Q: What surface of the target does the binder cover?

A: The binder, a helical minibinder of 81 residues, covers a proline-rich loop at the target's N-terminus and part of a helix near its C-terminus. The target is a DUF967 domain protein from Dikarya. All structures here are modelled, and the binding effects are predicted from them, not measured.

Q: The target sequence is: MATTFTPPIPLIEKDIDAIIAAQSTIILPRFTATDAWEIGSSIRTRLLNHPKAVLISIILANQQPLFLATNHSGTSPDNSIWVSRKQKTVLRWGVPSYQMGAKFKGDEVAFAAKNALMGEKAGEYAIHGGAVPVFVKGVEGLVAVITVSGLAQEEDHGVVVEALRKFKEGLAE

The starting binder is: MSEEERRKLAREVMEALKFLKYYVEEDQKEFKPQLKEAFEELKKSSEELKKEIAEELRKQIKKHKGTAKKILEENLKILES

A model of the two together, with the target as the first chain:
């Protein structure tokens, strides 16, 4: 049987400074629909043999979808709801959903109160890790949001950052 | 293991090592037994494959610091021993 070496997902501490530092490593020189396919496909391949099922989503800042796929069977419509809630946080505040969670120490009630999210509006957002903005050097604002839903939130965040780091390093080669 | 299987292992290991610096130090150290085992197998490779791996390792050593750099250096020593 062939020997394989599959490292765990590199995790980022749930701390604002650590999350910002990691975000600085994934500012891209470009972002196209072809790049979204490469990044999304790499996340899928990374998680193909993972015991948990995930949903992977990439949208442009105007919310046009560029990628939507599962790693394998086992997802449900709830994964789509979580993707939507996480990416909406990123679209509104321009930071990873994991960073918003770190800011409020996971306290969703405090998050909703601070932002005047009343009633069902509170449910439109999530401050759980897994949605990451894509920035391009020289471009004002985010150009896309990459989201994973289905792992522990720190792993959902970490796998997206890892994919962006690998993609960026591949461009420099 | 066959030479073809060693080439696959080499690609997997070197891809992981390229990004070793992005792991916290505790996790970097947890890879050491697996890496040692992998490099003891890679040591059995053809001289051509070992030269390819060593060249990439030296490139990565220049890009890493601290514990990650030491781990890369230790495995280069295994490969070339």
């Amino acid at each position: 049987m062939a020997t394989t070496f599959t490292p765990p997902i590199p995790l980022i501490e749930k701390d604002i400074d650590a999350i910002i530092a990691a975000q600085s490593t994934i500012i891209l020189p470009r972002f196209t629909a072809t790049d979204a396919w490469e990044i999304g496909s790499s996340i899928r391949t990374r998680l193909l043999n993972h015991p948990k099922a995930v949903l992977i989503s990439i949208i442009l800042a105007n919310q046009q979808p560029l990628f939507l796929a599962t790693n394998h069977s086992g997802t449900s419509p709830d994964n789509s709801i979580w993707v939507s809630r996480k990416q909406k946080t990123v679209l509104r505040w321009g930071v990873p959903s994991y960073q918003m969670g770190a800011k409020f120490k996971g306290d969703e009630v405090a998050f909703a109160a601070k932002n005047a999210l009343m009633g069902e509006k509170a449910g439109e957002y999530a401050i759980h890790g897994g949605a990451v903005p894509v920035f391009v050097k020289g471009v004002e604002g985010l150009v896309a949001v990459i989201t994973v839903s289905g792992l522990a939130q720190e792993e959902d965040h970490g796998v997206v950052v890892e994919a962006l780091r690998k993609f960026k390093e591949g461009l420099a080669e | 293991m066959s030479e073809e299987e060693r080439r696959k292992l080499a690609r997997e290991v070197m891809e992981a090592l390229k990004f070793l610096k992005y792991y916290v130090e505790e996790d970097q150290k947890e890879f050491k037994p697996q890496l040692k085992e992998a490099f003891e197998e890679l040591k059995k490779s053809s001289e051509e494959l070992k030269k390819e791996i060593a060249e990439e390792l030296r490139k990565q050593i220049k890009k890493h610091k601290g514990t990650a750099k030491k781990i890369l250096e230790e495995n280069l020593k295994i490969l070339e021993s």

If you tried tyrosine 22 to alanine in the binder, what would you anticipate for binding?

A: Tyr22, in the first helix, rests against the target's Arg165. A large decline is predicted, and the design has no reliable placement on the target. Alanine probably leaves too little side chain to cover the arginine. The starting binder remains the running best.

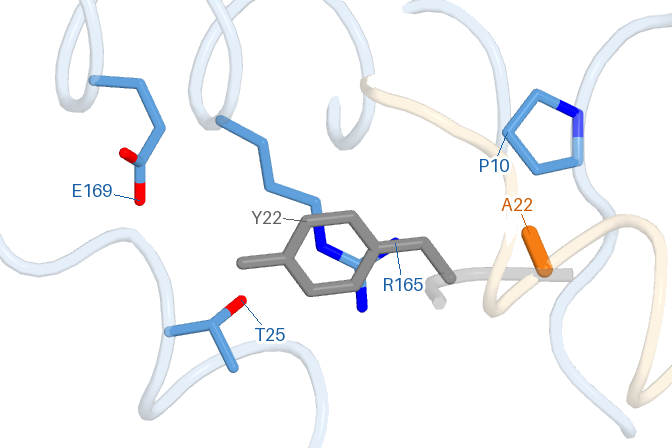
Tyrosine 22 to alanine near target Arg165 and Glu169, with the old side chain gray, the new one orange and target residues blue. Each close-up shows one of several predicted models, with close polar atoms joined by dashes; the text follows the consensus of the predictions, so the two can differ.

Q: Would glutamate 5 to methionine help or hurt the interaction?

A: The binder's Glu5, in the first helix, has no lasting target contact. Neither, really, is the prediction. Methionine finds no partner either, and binder Met1 loses its contact with target Thr3. The substitution is not kept.

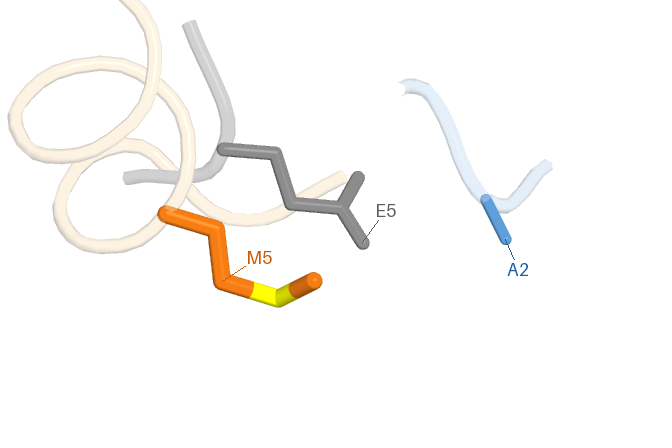
Glutamate 5 to methionine, with target Ala2.

Q: How do you evaluate leucine 9 to isoleucine with phenylalanine 19 to aspartate for affinity?

A: From the first helix, Leu9 touches target Thr3, while Phe19 lies against target Lys166 and Glu169. Predicted affinity decreases sharply, and no dependable bound arrangement emerges. Trading a broad ring for a small charged group may be costly, but this design cannot separate the two substitutions.

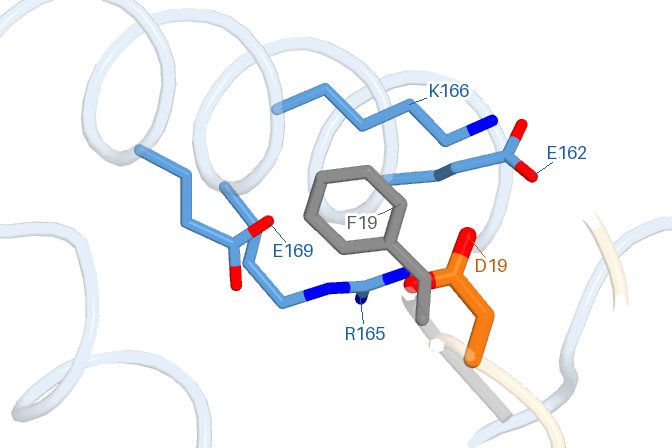
Phenylalanine 19 to aspartate, with target Glu162, Arg165, Lys166 and Glu169.

Q: What would you anticipate from glutamate 12 to aspartate with phenylalanine 31 to histidine?

A: Glu12, in the first helix, grazes target Phe5, and Phe31, in the second, covers target Pro7 and Pro8. A decline is predicted, with the binder's position uncertain. Proline rings pair well with aromatic faces, and the smaller, more polar histidine may serve less well, though either substitution could be responsible.

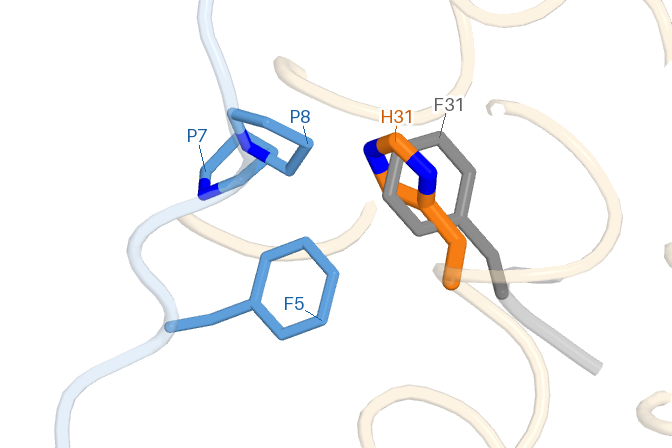
Phenylalanine 31 to histidine, with target Phe5, Pro7 and Pro8.

Q: Would phenylalanine 19 to glutamate with tyrosine 23 to methionine help or hurt?

A: Binder Phe19 meets target Lys166 and Glu169. Tyr23, in a binder loop, lies against target Pro8 and Pro10 and hydrogen-bonds to the Pro8 backbone. The pair is predicted to hurt badly, leaving no trustworthy picture of the complex. Two rings disappear, along with the tyrosine hydroxyl, and any of these losses might matter.

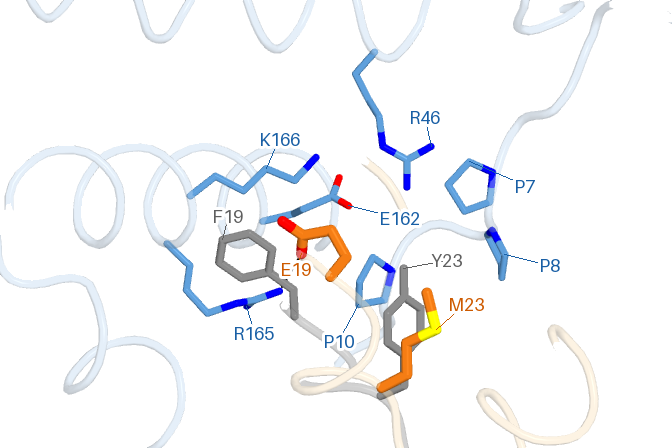
Phenylalanine 19 to glutamate and tyrosine 23 to methionine, with target Pro8, Pro10, Arg165 and Lys166.

Q: How does aspartate 27 to glutamine affect affinity?

A: Asp27, in the binder's second helix, has no steady partner on the target. Predicted affinity increases greatly. Gln27 hydrogen-bonds to the backbone of target Ile9 and Leu11 and nestles against Pro10 and Leu11. Its extra length probably brings the loop within reach, and its amide can donate as well as accept hydrogen bonds. This design becomes the running best.

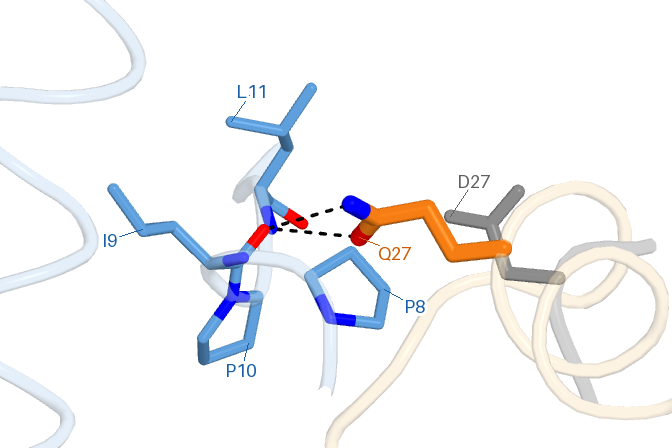
Aspartate 27 to glutamine, with target Pro8, Ile9, Pro10 and Leu11.

Q: If you tried lysine 18 to arginine on that design, what would you expect?

A: Lys18, in the first helix, forms a salt bridge with target Glu173. Essentially no change is predicted. Arginine only brushes target Glu169, while binder Glu15 gains a salt bridge with target Lys166. One charge pair may make up for the other. Lysine stays.

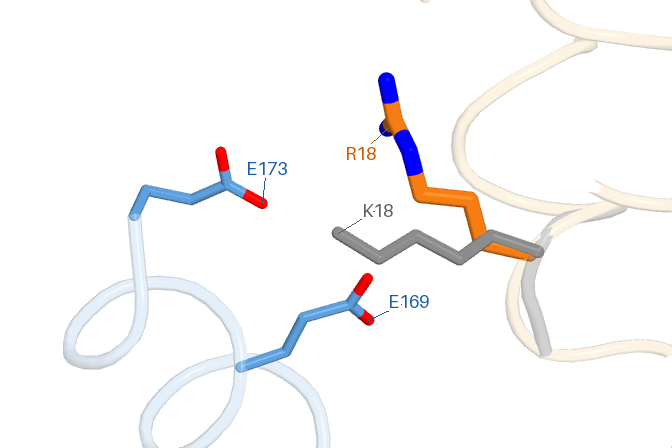
Lysine 18 to arginine, with target Glu169 and Glu173.

Q: Would phenylalanine 19 to aspartate, on its own, help or hurt?

A: The ring lies across target Lys166 and Glu169, and replacing it is predicted to hurt. Aspartate forms salt bridges with target Arg165 and Lys166, but sits near the like charge of Glu169, and binder Lys18 loses its bridge to target Glu173. The new charge pairs apparently cannot repay the repulsion and the lost contacts.

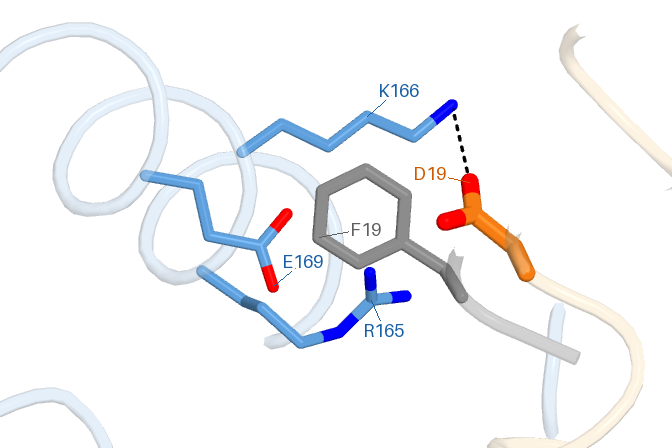
Phenylalanine 19 to aspartate, with target Arg165, Lys166 and Glu169.

Q: Evaluate valine 13 to phenylalanine together with glutamine 27 to leucine.

A: Val13, in the first helix, touches target Phe5, and binder Gln27 holds the target loop from Ile9 to Leu11. Predicted affinity decreases steeply, and the binder cannot be placed with confidence. Leucine's side chain cannot hydrogen-bond, and phenylalanine may crowd target Phe5, but their shares are unknown.

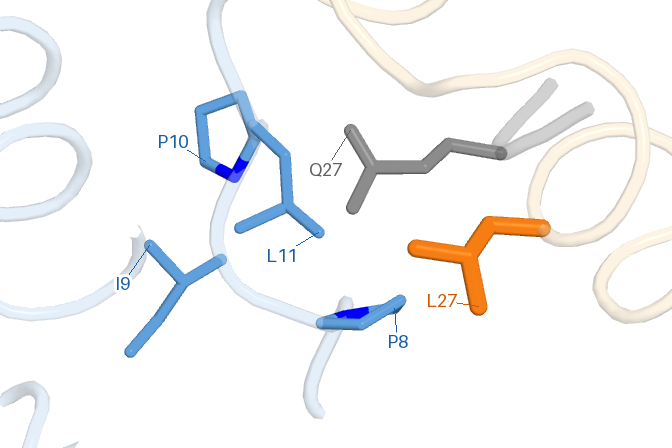
Glutamine 27 to leucine, with target Pro8, Ile9, Pro10 and Leu11.

Q: What outcome would you anticipate for lysine 59 to glutamate?

A: Lys59, in the binder's third helix, does not engage the target. Predicted binding is essentially unchanged. Glutamate makes no contact either, which probably explains why reversing the charge matters so little. It is not carried forward.

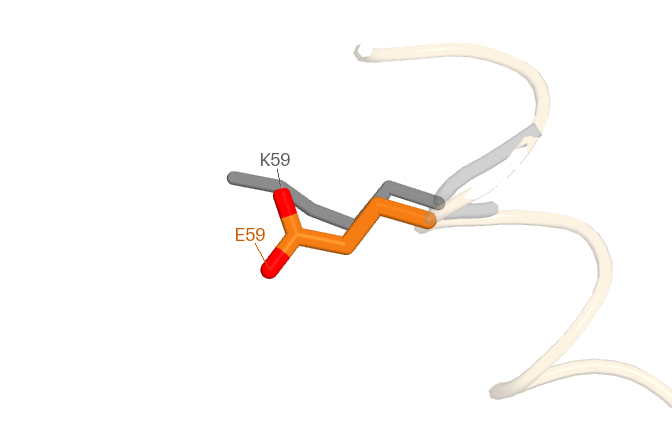
Lysine 59 to glutamate, with no target residue close enough to draw.

Q: Would valine 13 to leucine with alanine 16 to leucine help or hurt?

A: Both sit in the first helix against target Phe5, and Ala16 also meets target Pro7. The pair is expected to hurt. The leucines keep those partners, but binder Phe31 leaves target Phe5, binder Gln34 loses its hydrogen bond to the target's Thr6 backbone, and binder Met1 leaves target Thr3. The added bulk may push the loop away from the second helix.

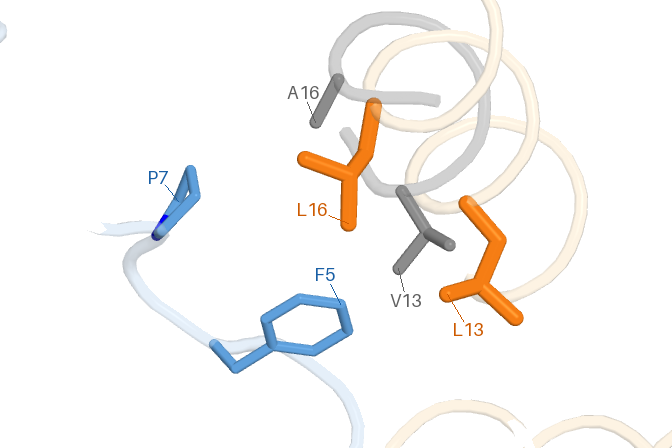
Valine 13 to leucine and alanine 16 to leucine, with target Phe5 and Pro7.

Q: What do glutamine 27 to serine and glutamine 34 to isoleucine together do to affinity?

A: Both glutamines bond from the second helix to target backbone, Gln27 at Ile9 and Leu11, and Gln34 at Thr6 while touching Phe5. Predicted affinity decreases greatly. Serine scarcely reaches target Leu11, and isoleucine keeps only target Phe5. Binder Leu9 gains target Phe5, while binder Glu37 loses target Thr3. The missing backbone hydrogen bonds are the likely cause.

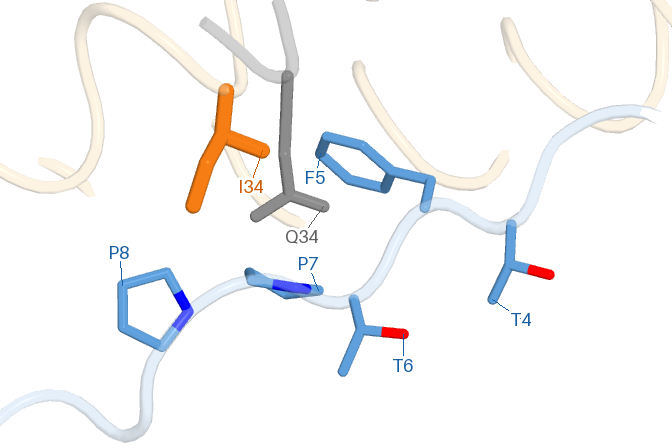
Glutamine 34 to isoleucine, with target Phe5, Thr6 and Pro7.

Q: If you tried arginine 11 to lysine, what would you expect?

A: Arg11 is in the binder's first helix, without a regular target contact. Essentially no change is predicted. Lysine keeps the charge and likewise finds no partner, so the interface probably feels little difference. Arginine stays.

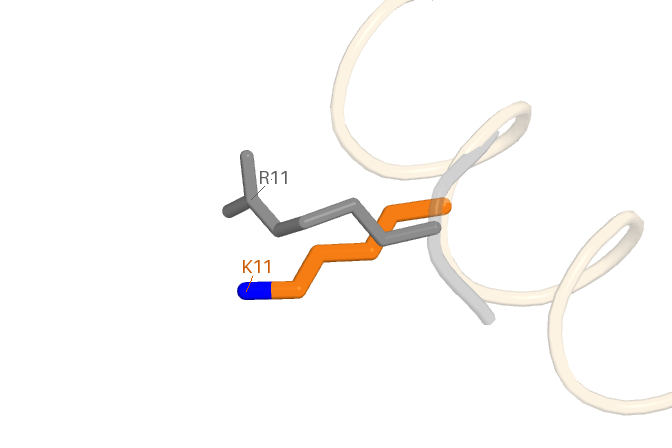
Arginine 11 to lysine, with no target residue in range.

Q: Would glutamate 56 to threonine help or hurt?

A: Glu56, in the binder's third helix, lies clear of the target. Neither, according to the prediction. Threonine is also out of contact, and binder Glu37 slips off target Thr3 at no apparent cost. The running best is unchanged.

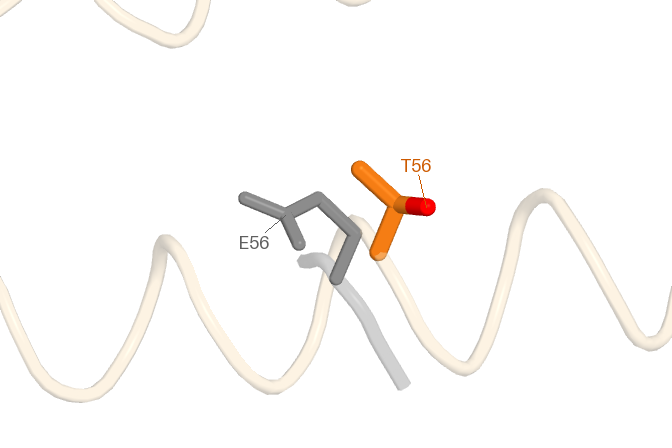
Glutamate 56 to threonine, with no target residue nearby.

Q: Evaluate the effect on affinity of valine 13 to methionine with tyrosine 22 to glutamate.

A: In the binder's first helix, Val13 meets target Phe5 and Tyr22 leans on target Arg165. Predicted affinity falls a long way, and no convincing bound position is found. Glutamate could in principle pair with the arginine, but, like alanine, it lacks the ring that covers it. Methionine may also be too long for the space beside target Phe5, so neither substitution can be singled out.

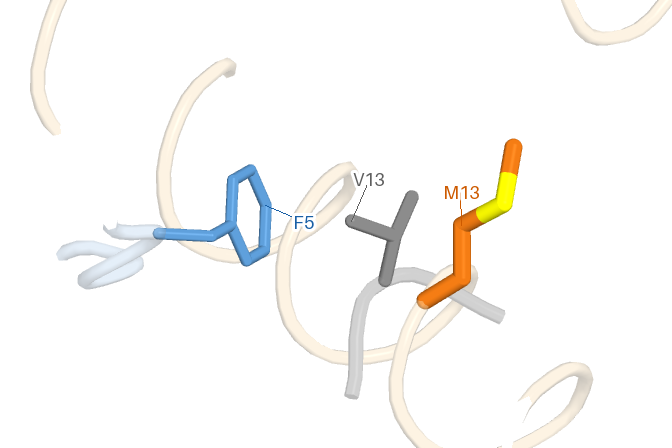
Valine 13 to methionine, laid onto the earlier design's pose, with target Phe5.

Q: What would you anticipate from glutamate 56 to threonine combined with asparagine 75 to leucine?

A: Neither Glu56, in the binder's third helix, nor Asn75, in its fourth, has a lasting partner on the target. A large improvement is predicted. The new residues also stay off the target. Binder Leu9 gains target Phe5, while binder Met1 and Glu37 lose their hold on target Thr3, shifts that do not readily explain the gain. Since threonine alone changes little, Leu75 appears to matter, alone or with it, perhaps by steadying the helical fold. This design becomes the running best, with both substitutions kept.

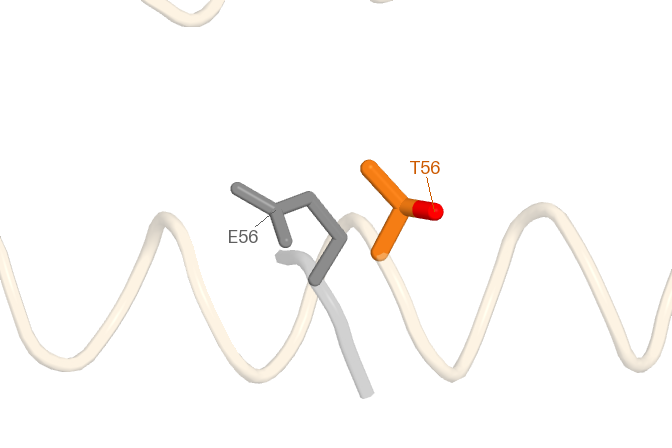
Glutamate 56 to threonine, with no target residue near enough to show.

Q: Would methionine 1 to phenylalanine with phenylalanine 31 to glutamine help or hurt?

A: Met1, at the binder's N-terminal tip, just skims target Thr3, while binder Phe31 sits against target Phe5, Pro7 and Pro8. The pair is predicted to hurt severely, and where the binder sits becomes unclear. Losing the ring at position 31 is a plausible cause, in keeping with the histidine design, though both times a second substitution comes with it.

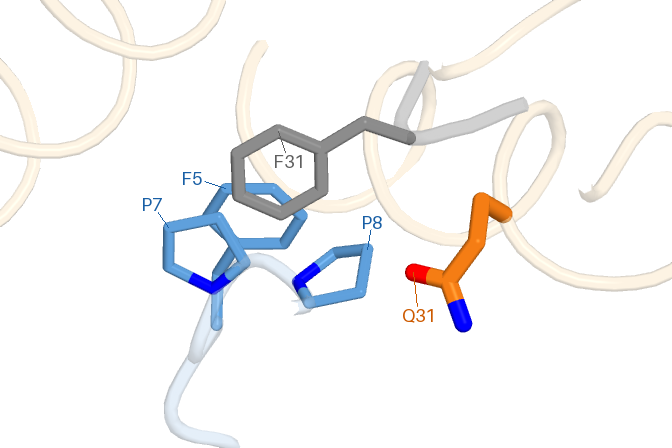
Phenylalanine 31 to glutamine, with target Phe5, Pro7 and Pro8.

Q: How does methionine 14 to isoleucine affect affinity?

A: Met14, in the binder's first helix, keeps no regular contact with the target. No discernible effect is predicted. Isoleucine stays out of the interface too, so exchanging one nonpolar side chain for another probably disturbs little. Methionine stays.

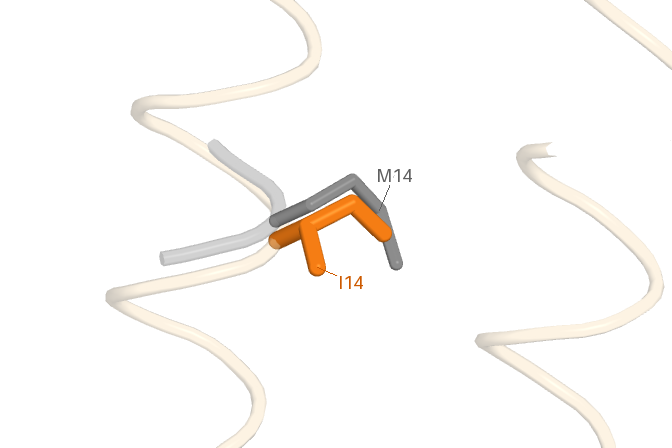
Methionine 14 to isoleucine, with no target residue within reach.

Q: Which design is best overall?

A: The one carrying aspartate 27 to glutamine, glutamate 56 to threonine and asparagine 75 to leucine. It is predicted to bind far better than the starting binder, and its interface is modelled with confidence.

Its sequence is: MSEEERRKLAREVMEALKFLKYYVEEQQKEFKPQLKEAFEELKKSSEELKKEIAETLRKQIKKHKGTAKKILEELLKILES

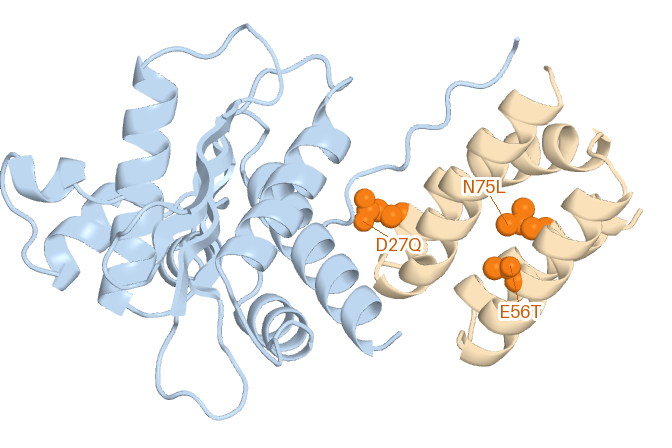
The whole final complex, with the target pale blue, the binder pale orange and the side chains that differ from the start as orange spheres.

Q: What does this target want from a binder?

A: Along the target's N-terminal loop, the predictions favor side chains long enough to hydrogen-bond to its backbone: binder Gln27 to Ile9 and Leu11, Gln34 to Thr6, and Tyr23 to Pro8. They favor aromatic rings at binder positions 23 and 31 against the prolines, and a nonpolar pocket for target Phe5 made of binder Leu9, Val13, Ala16, Phe31 and Leu35, with positions 13 and 16 kept small. On the target's helix, they favor rings too, binder Phe19 over Lys166 and Glu169 and binder Tyr22 over Arg165. The salt bridge from binder Lys18 to target Glu173 seems replaceable.

The predictions go against an acid at position 19 and the loss of the ring at 22. Designs with paired substitutions also argue, less directly, against added bulk at 13 and 16, replacing the rings at 23 and 31, and short or nonpolar stand-ins for the two glutamines. Away from the interface most substitutions make little predicted difference, but leucine at 75, alongside threonine at 56, is favored for reasons the contacts do not reveal.